Q: The target is the molybdopterin synthase sulfur carrier subunit from Planctomycetota: MKVRVLFFASVADAAGTRSLDAELGNRATVADLRRKLEKDRPRLAGRLGKCAAAVNTVVVSPARALADGDEVAFLPPVSGGAE

The starting design is a 68-residue minibinder: MNLSEVSEKEIEKMVRENPGILEEANEGMAKIWKPLVKAGTKEADMMIAEMVDFLERLQKTVKRLKNQ

Folding the sequences together gives this model.
Amino acid sequence: MKVRVLFFASVADAAGTRSLDAELGNRATVADLRRKLEKDRPRLAGRLGKCAAAVNTVVVSPARALADGDEVAFLPPVSGGAE
Amino acid sequence: MNLSEVSEKEIEKMVRENPGILEEANEGMAKIWKPLVKAGTKEADMMIAEMVDFLERLQKTVKRLKNQ
Repeated sequence: MKVRVLFFASVADAAGTRSLDAELGNRATVADLRRKLEKDRPRLAGRLGKCAAAVNTVVVSPARALADGDEVAFLPPVSGGAE
Repeated sequence: MNLSEVSEKEIEKMVRENPGILEEANEGMAKIWKPLVKAGTKEADMMIAEMVDFLERLQKTVKRLKNQ
């Protein structure tokens, strides 16, 4: 299956692009996509696990199964002292 | 006021007072998503990130209260 990936802010800087298309196997999840991207782009290693993920504008867990044509966004963590 | 500064107690109050808040917030996100992504500025990117963080906290709270 093929998905569109969006990166924002410092994540886009690390990825070297704001978007790309990724090819995934059957039953791939957001977590599987993250793992693939970190392997393919070493500057992303250790970063995507800290990101929130949205699929088609809706925030999801890493366990979310992906479908062909999905748009997956990775957003950097917010560190505004909310705690 | 940044959305990241909204306390867990305030989020719980919002959910209790407006049971449809998550649906409304998701609809709002869907409407603003494309313009903000198209803007492509650091400010727009951080606005998206804060909104996503807030929505994640709302989802978690809705789920928690649903499981009572």

Where do they meet?

A: The binder's second and third helices cover a largely hydrophobic patch of target strands and loops, including Phe8, Val59 and Leu75, with the target's charged Arg18 and Glu71 alongside. All structures and binding effects here are computed, not measured. Each trial alters the reference, meaning the best design so far.

Q: If the binder carries W33Y, does binding get stronger?

A: No, it is predicted to weaken greatly. Trp33, on the binder's second helix, lies against target Phe8, Thr57 and Ala73 and hydrogen-bonds to Glu71. Tyrosine keeps Phe8 and Thr57 but loses the others, suggesting that the indole's breadth and NH both suit this spot. A new salt bridge from binder Lys42 to target Asp13 does not compensate.

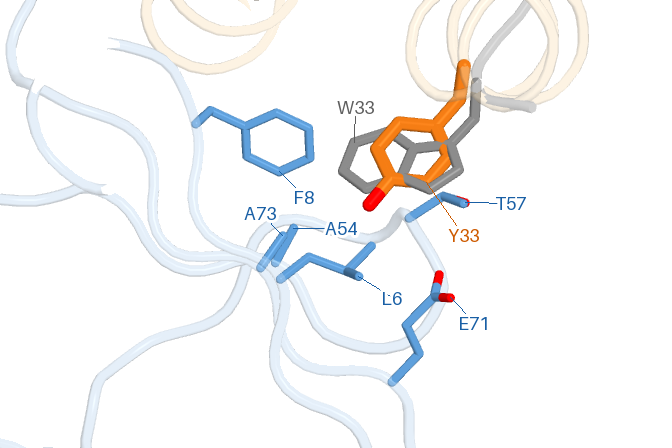
W33Y, with the old side chain gray, the new one orange, and target residues including Phe8, Thr57, Glu71 and Ala73 blue. Only one of the repeated predictions is pictured each time, with dashes for its possible hydrogen bonds; the text follows the consensus of the predictions, so the two can differ.

Q: Is the swap V52F worth keeping?

A: No, modelled binding declines. Val52, on the binder's third helix, touches target Val59 and Leu75. Phenylalanine also reaches Ala54 and Thr57, but binder Ile48 leaves target Leu75, and binder Leu55 and Gln59 stop packing against Val59. The ring probably crowds its neighbours away.

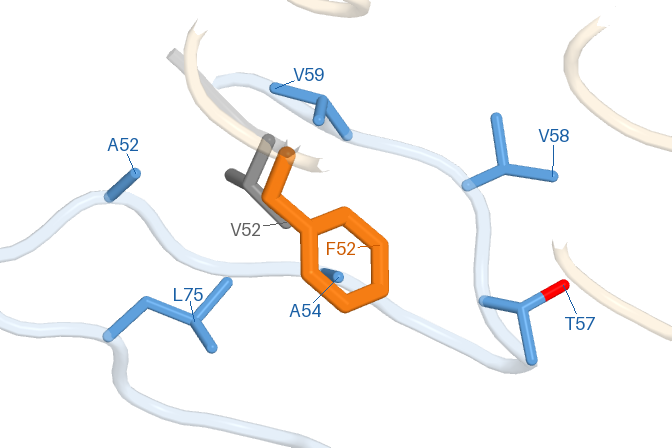
V52F beside target Ala54, Thr57, Val59 and Leu75.

Q: Is a variant with D45E, L55F and E56S worth synthesizing for tighter binding?

A: No, it is expected to bind far worse. Binder Asp45 normally hydrogen-bonds to the backbone of target Ala9 and pairs with Arg18, while binder Leu55 and Glu56, further along the third helix, meet target Val59. The variant cannot be placed reliably, so contacts cannot tell which swap hurts.

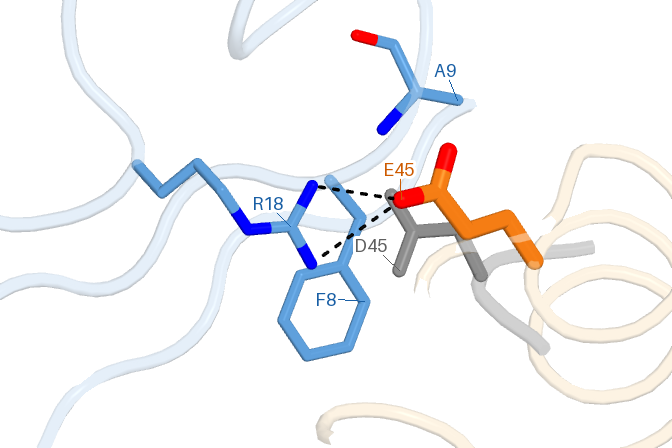
D45E near target Phe8, Ala9 and Arg18.

Q: After S4G, E50Q and V52E, does the binder attach better?

A: No, far less well in the prediction, with no dependable bound arrangement. In the reference, the binder's loop residue Ser4 grazes target Val78, and binder Glu50 rests against it. Putting a charge in Val52's hydrophobic place may be costly, but that swap is not isolated.

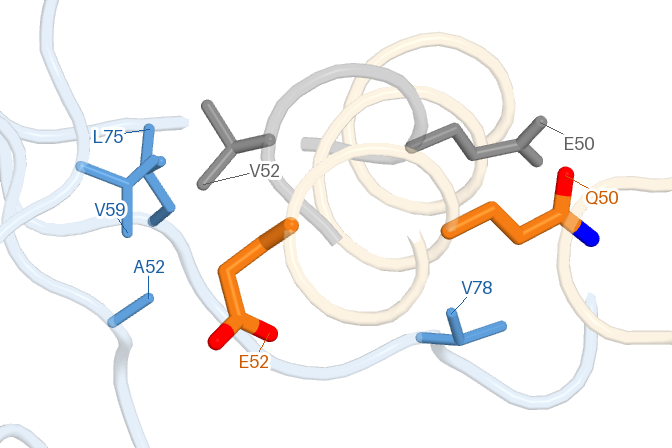
V52E and E50Q with target Val59, Leu75 and Val78.

Q: Do E5V, I48A and V52F reduce affinity?

A: Yes, predicted affinity falls sharply, and the binder's position is uncertain. Its loop residue Glu5 has no lasting target contact, whereas its Ile48 covers target Phe8 and Leu75. Trimming that cover to alanine may compound the penalty of V52F.

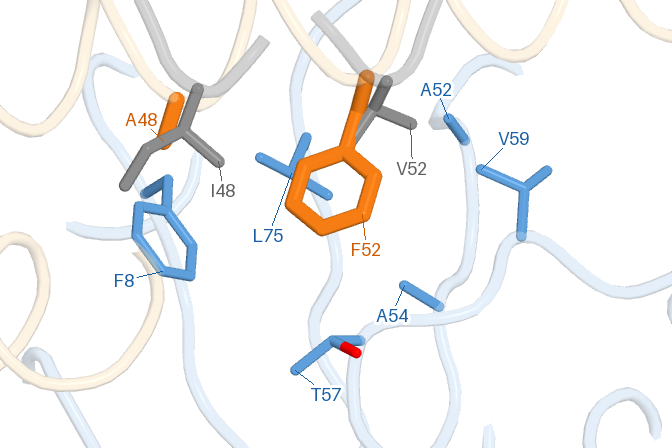
V52F and I48A with target Phe8, Val59 and Leu75.

Q: With E50K, V52M and E56D, does binding strengthen?

A: No, it is computed to weaken. Binder Lys50 and Asp56 still touch target Val78 and Val59, respectively, and binder Met52 spreads onto target Thr57 and Val58. Binder Ile48, Leu55 and Gln59 lose the same packing as with V52F, again suggesting too much bulk at 52, though the other swaps may contribute.

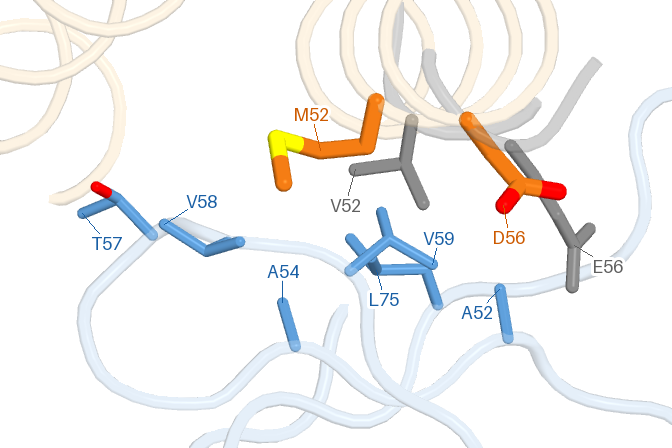
V52M and E56D with target Thr57, Val58, Val59 and Leu75.

Q: Are N26H and L55I worth adopting?

A: Yes, predicted binding improves, and both enter the reference. Asn26, on the binder's second helix, has no steady partner; histidine lies against target Val58 and hydrogen-bonds to the backbone of Val59. Binder Ile55 touches Val59 as leucine does, with different branching. This trial alone cannot divide the credit.

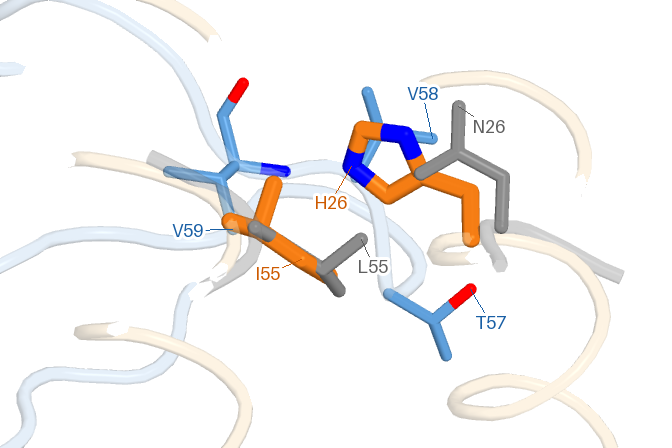
N26H and L55I beside target Thr57, Val58 and Val59.

Q: Is V52F with D53N worth making?

A: No, it is expected to bind much worse. Binder Asn53 keeps aspartate's contact with target Val78, and the phenylalanine again reaches target Ala54 and Thr57. However, binder His26 loses its hold on target Val58 and Val59, and binder Ile48 leaves target Leu75. Crowding at 52 is plausible, with the share of D53N unknown.

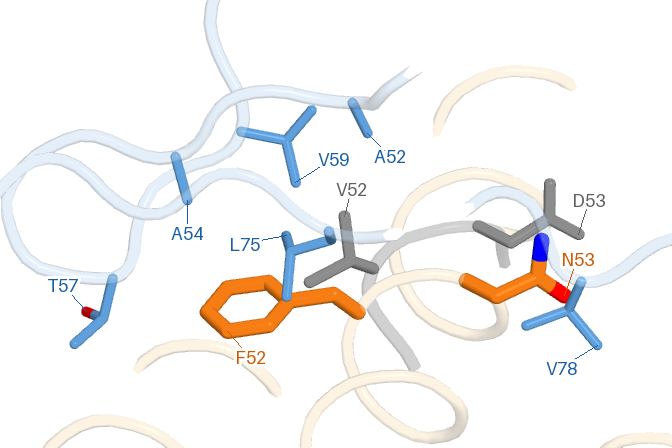
V52F and D53N with target Ala54, Thr57, Val59, Leu75 and Val78.

Q: Does the binder attach better after A49M?

A: Yes, it is predicted to, so Met49 joins the reference. Alanine at this third-helix position touches target Leu75 and Pro76. Methionine keeps both and extends to Val78, which binder Glu50 releases, while binder Trp33 and Val37 gain target Leu6. The long, flexible, nonpolar chain seems to fill space that alanine leaves open.

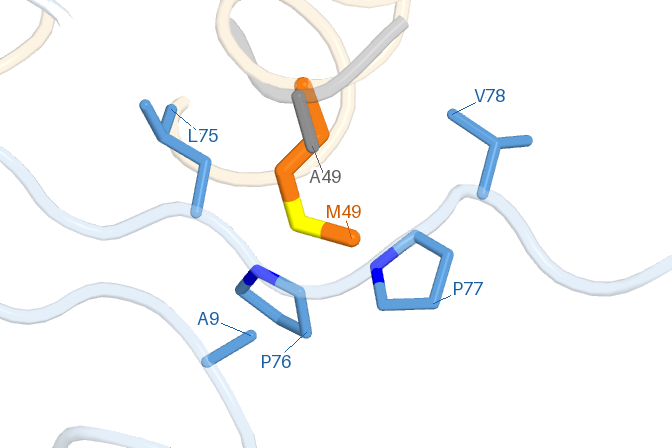
A49M beside target Leu75, Pro76 and Val78.

Q: Does D53Q lower affinity?

A: No, computed affinity stays about level, and the reference keeps Asp53. Either side chain rests on target Val78, and binder Glu50 regains its contact there. A negative charge at 53 appears dispensable.

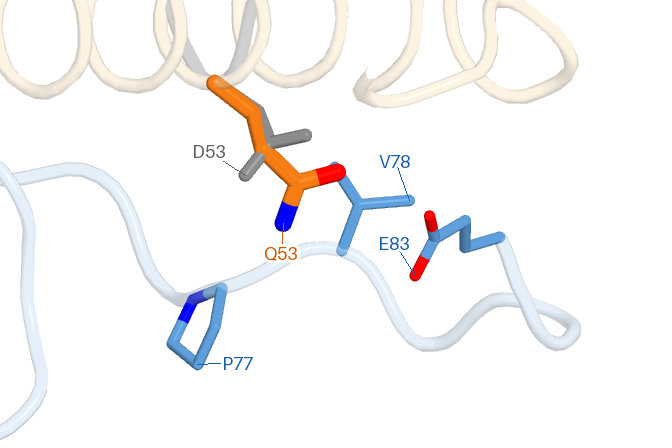
D53Q near target Pro77, Val78 and Glu83.

Q: If the binder carries E27R, M29F and D53H, does it bind more strongly?

A: No, modelled binding is far weaker. On the binder's second helix, position 27 still has no stable contact, and Phe29 touches target Thr57 as methionine does. Binder His53 keeps target Val78 and adds Pro77 and a hydrogen bond to the Pro76 backbone, while binder Val37 loses target Leu6. These contacts do not explain so large a drop.

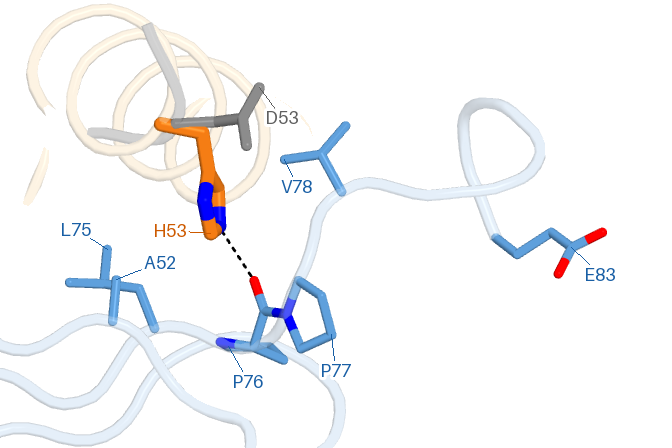
D53H beside target Pro76, Pro77 and Val78.

Q: Is the reversal H26N worth keeping?

A: Not especially; predicted binding barely changes, so His26 stays. Asparagine gives up target Val58 and the hydrogen bond to Val59 at little apparent cost. That points to L55I as the likelier source of the earlier gain, although the binder now also carries Met49.

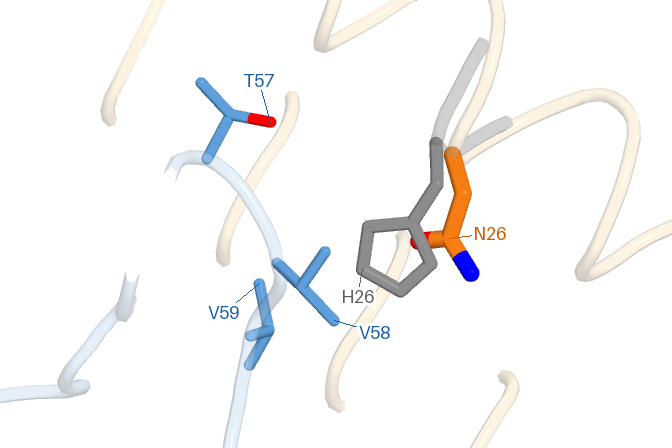
H26N near target Thr57, Val58 and Val59.

Q: Does I55V merit synthesis if the goal is tighter binding?

A: No, it is expected to bind worse. Binder Val55 still meets target Val59, but binder Met29 loses target Thr57, even as binder Glu50 regains target Val78. Valine keeps isoleucine's branching with one carbon fewer, so it probably fits less snugly.

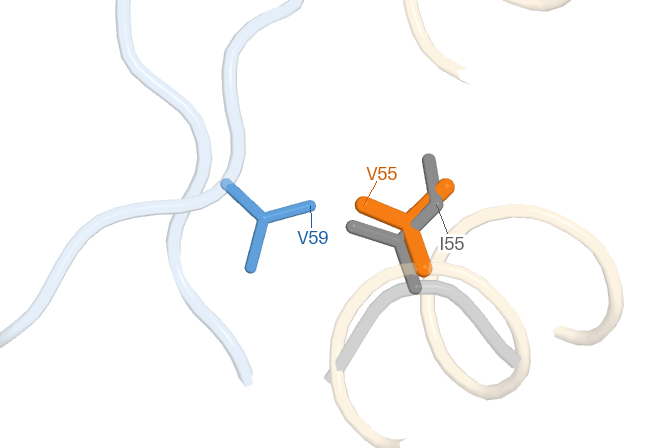
I55V beside target Val59.

Q: After D45E and R57S, is attachment better?

A: No, it is poorer in the prediction. Binder Glu45 retains the packing on target Phe8, the hydrogen bond to Ala9 and the salt bridge to Arg18; binder position 57 has no steady contact either way. Binder Met49 and Glu56 gain target Phe8 and Ala52, respectively, but binder Val37 and Ile48 lose target Phe8 and Leu75. The longer acid may keep its partners by shifting nearby packing.

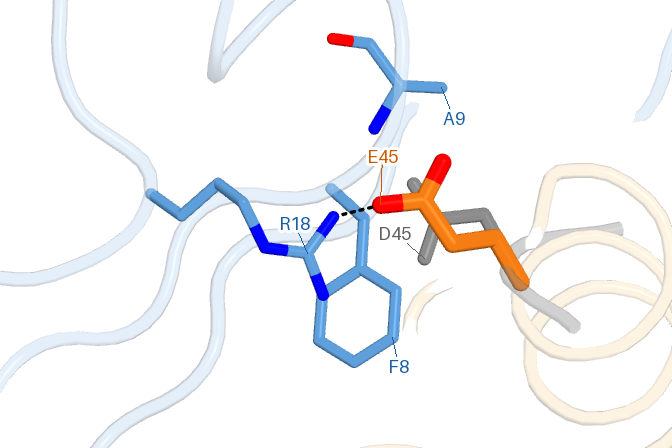
D45E with target Phe8, Ala9 and Arg18.

Q: Do E5Y and D45M reduce affinity?

A: Yes, computed affinity drops steeply. Binder position 5 remains without a regular partner. Binder Met45 touches target Phe8 but loses the polar links to Ala9 and Arg18, a likely cause. The binder's Val37 and Ile48 also lose packing, while its Met49 and Glu50 gain some.

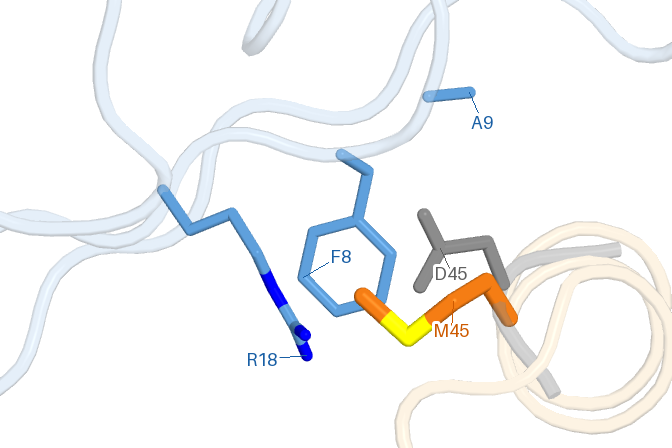
D45M with target Phe8, Ala9 and Arg18.

Q: With D45N and R57K, does binding get stronger?

A: No, it is predicted to become much weaker. Binder Lys57, like arginine, makes no lasting contact. Binder Asn45 keeps target Phe8 but loses Ala9 and Arg18, and binder Val37 and Ile48 again shed packing. Asparagine is about aspartate's size but neutral, which suggests the charge matters, though no trial changes 45 alone.

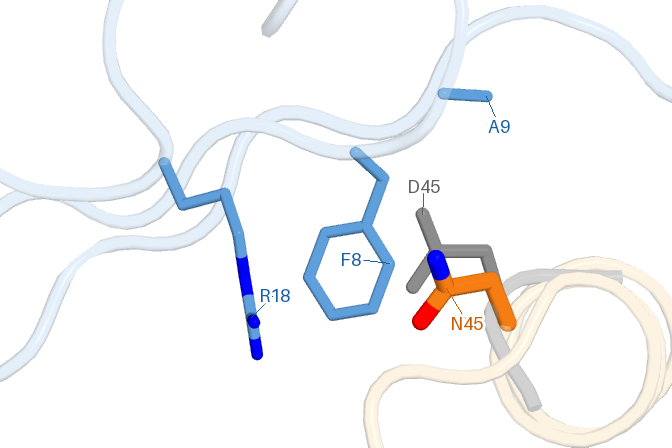
D45N with target Phe8, Ala9 and Arg18.

Q: Are G20K, I48L and L58M worth adopting?

A: Yes, modelled binding improves, and all three enter the reference. Binder positions 20, in a loop, and 58, on the third helix, have no persistent target contact before or after. Binder Leu48 keeps target Phe8 but drops Leu75, and binder Glu50 regains target Val78. The contacts neither explain the gain nor single out a swap. They do suggest that losing Leu75 at position 48 does not by itself account for the earlier declines.

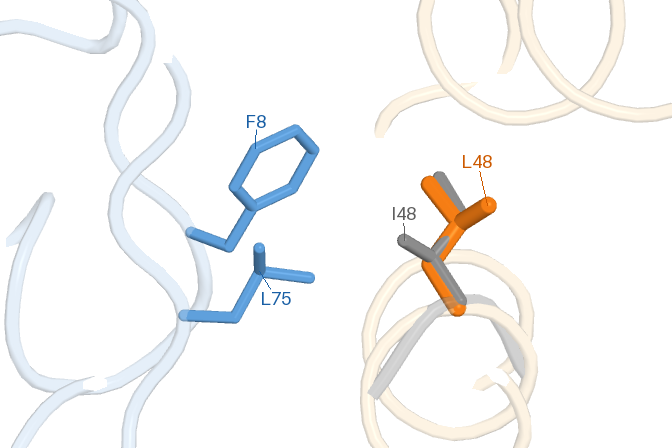
I48L beside target Phe8 and Leu75.

Q: Which design comes out best overall?

A: The one carrying G20K, N26H, I48L, A49M, L55I and L58M, predicted to bind far better than the start: MNLSEVSEKEIEKMVRENPKILEEAHEGMAKIWKPLVKAGTKEADMMLMEMVDFIERMQKTVKRLKNQ

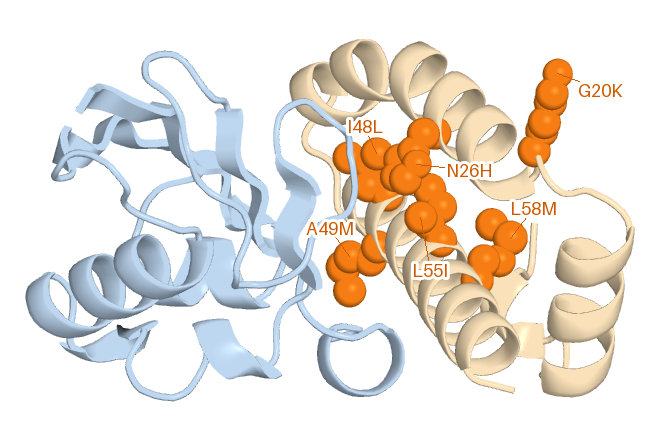
The final complex, with the target pale blue, the binder pale orange, and side chains that differ from the start as orange spheres.

Q: What does this target want from a binder?

A: The predictions favor a closely fitted hydrophobic face with specific polar anchors. Binder Trp33 covers target Phe8, Thr57 and Ala73 and hydrogen-bonds to Glu71. At binder position 45, a short acid appears best suited to the target's Ala9 backbone and Arg18.

Along the binder's third helix, they favor a long nonpolar methionine at 49, reaching target Leu75, Pro76 and Val78; a compact valine at 52, against target Val59 and Leu75; and isoleucine over valine at 55, against Val59. Leucine or isoleucine at 48 covers target Phe8. Binder position 26 accepts histidine or asparagine, and 53 accepts aspartate or glutamine.

They disfavor tyrosine at 33, extra bulk at 52 and, judging from combined swaps, a charge at 52 or a neutral residue at 45. A side chain that reaches more of the target can still lower predicted affinity, so what happens to its neighbours deserves equal attention.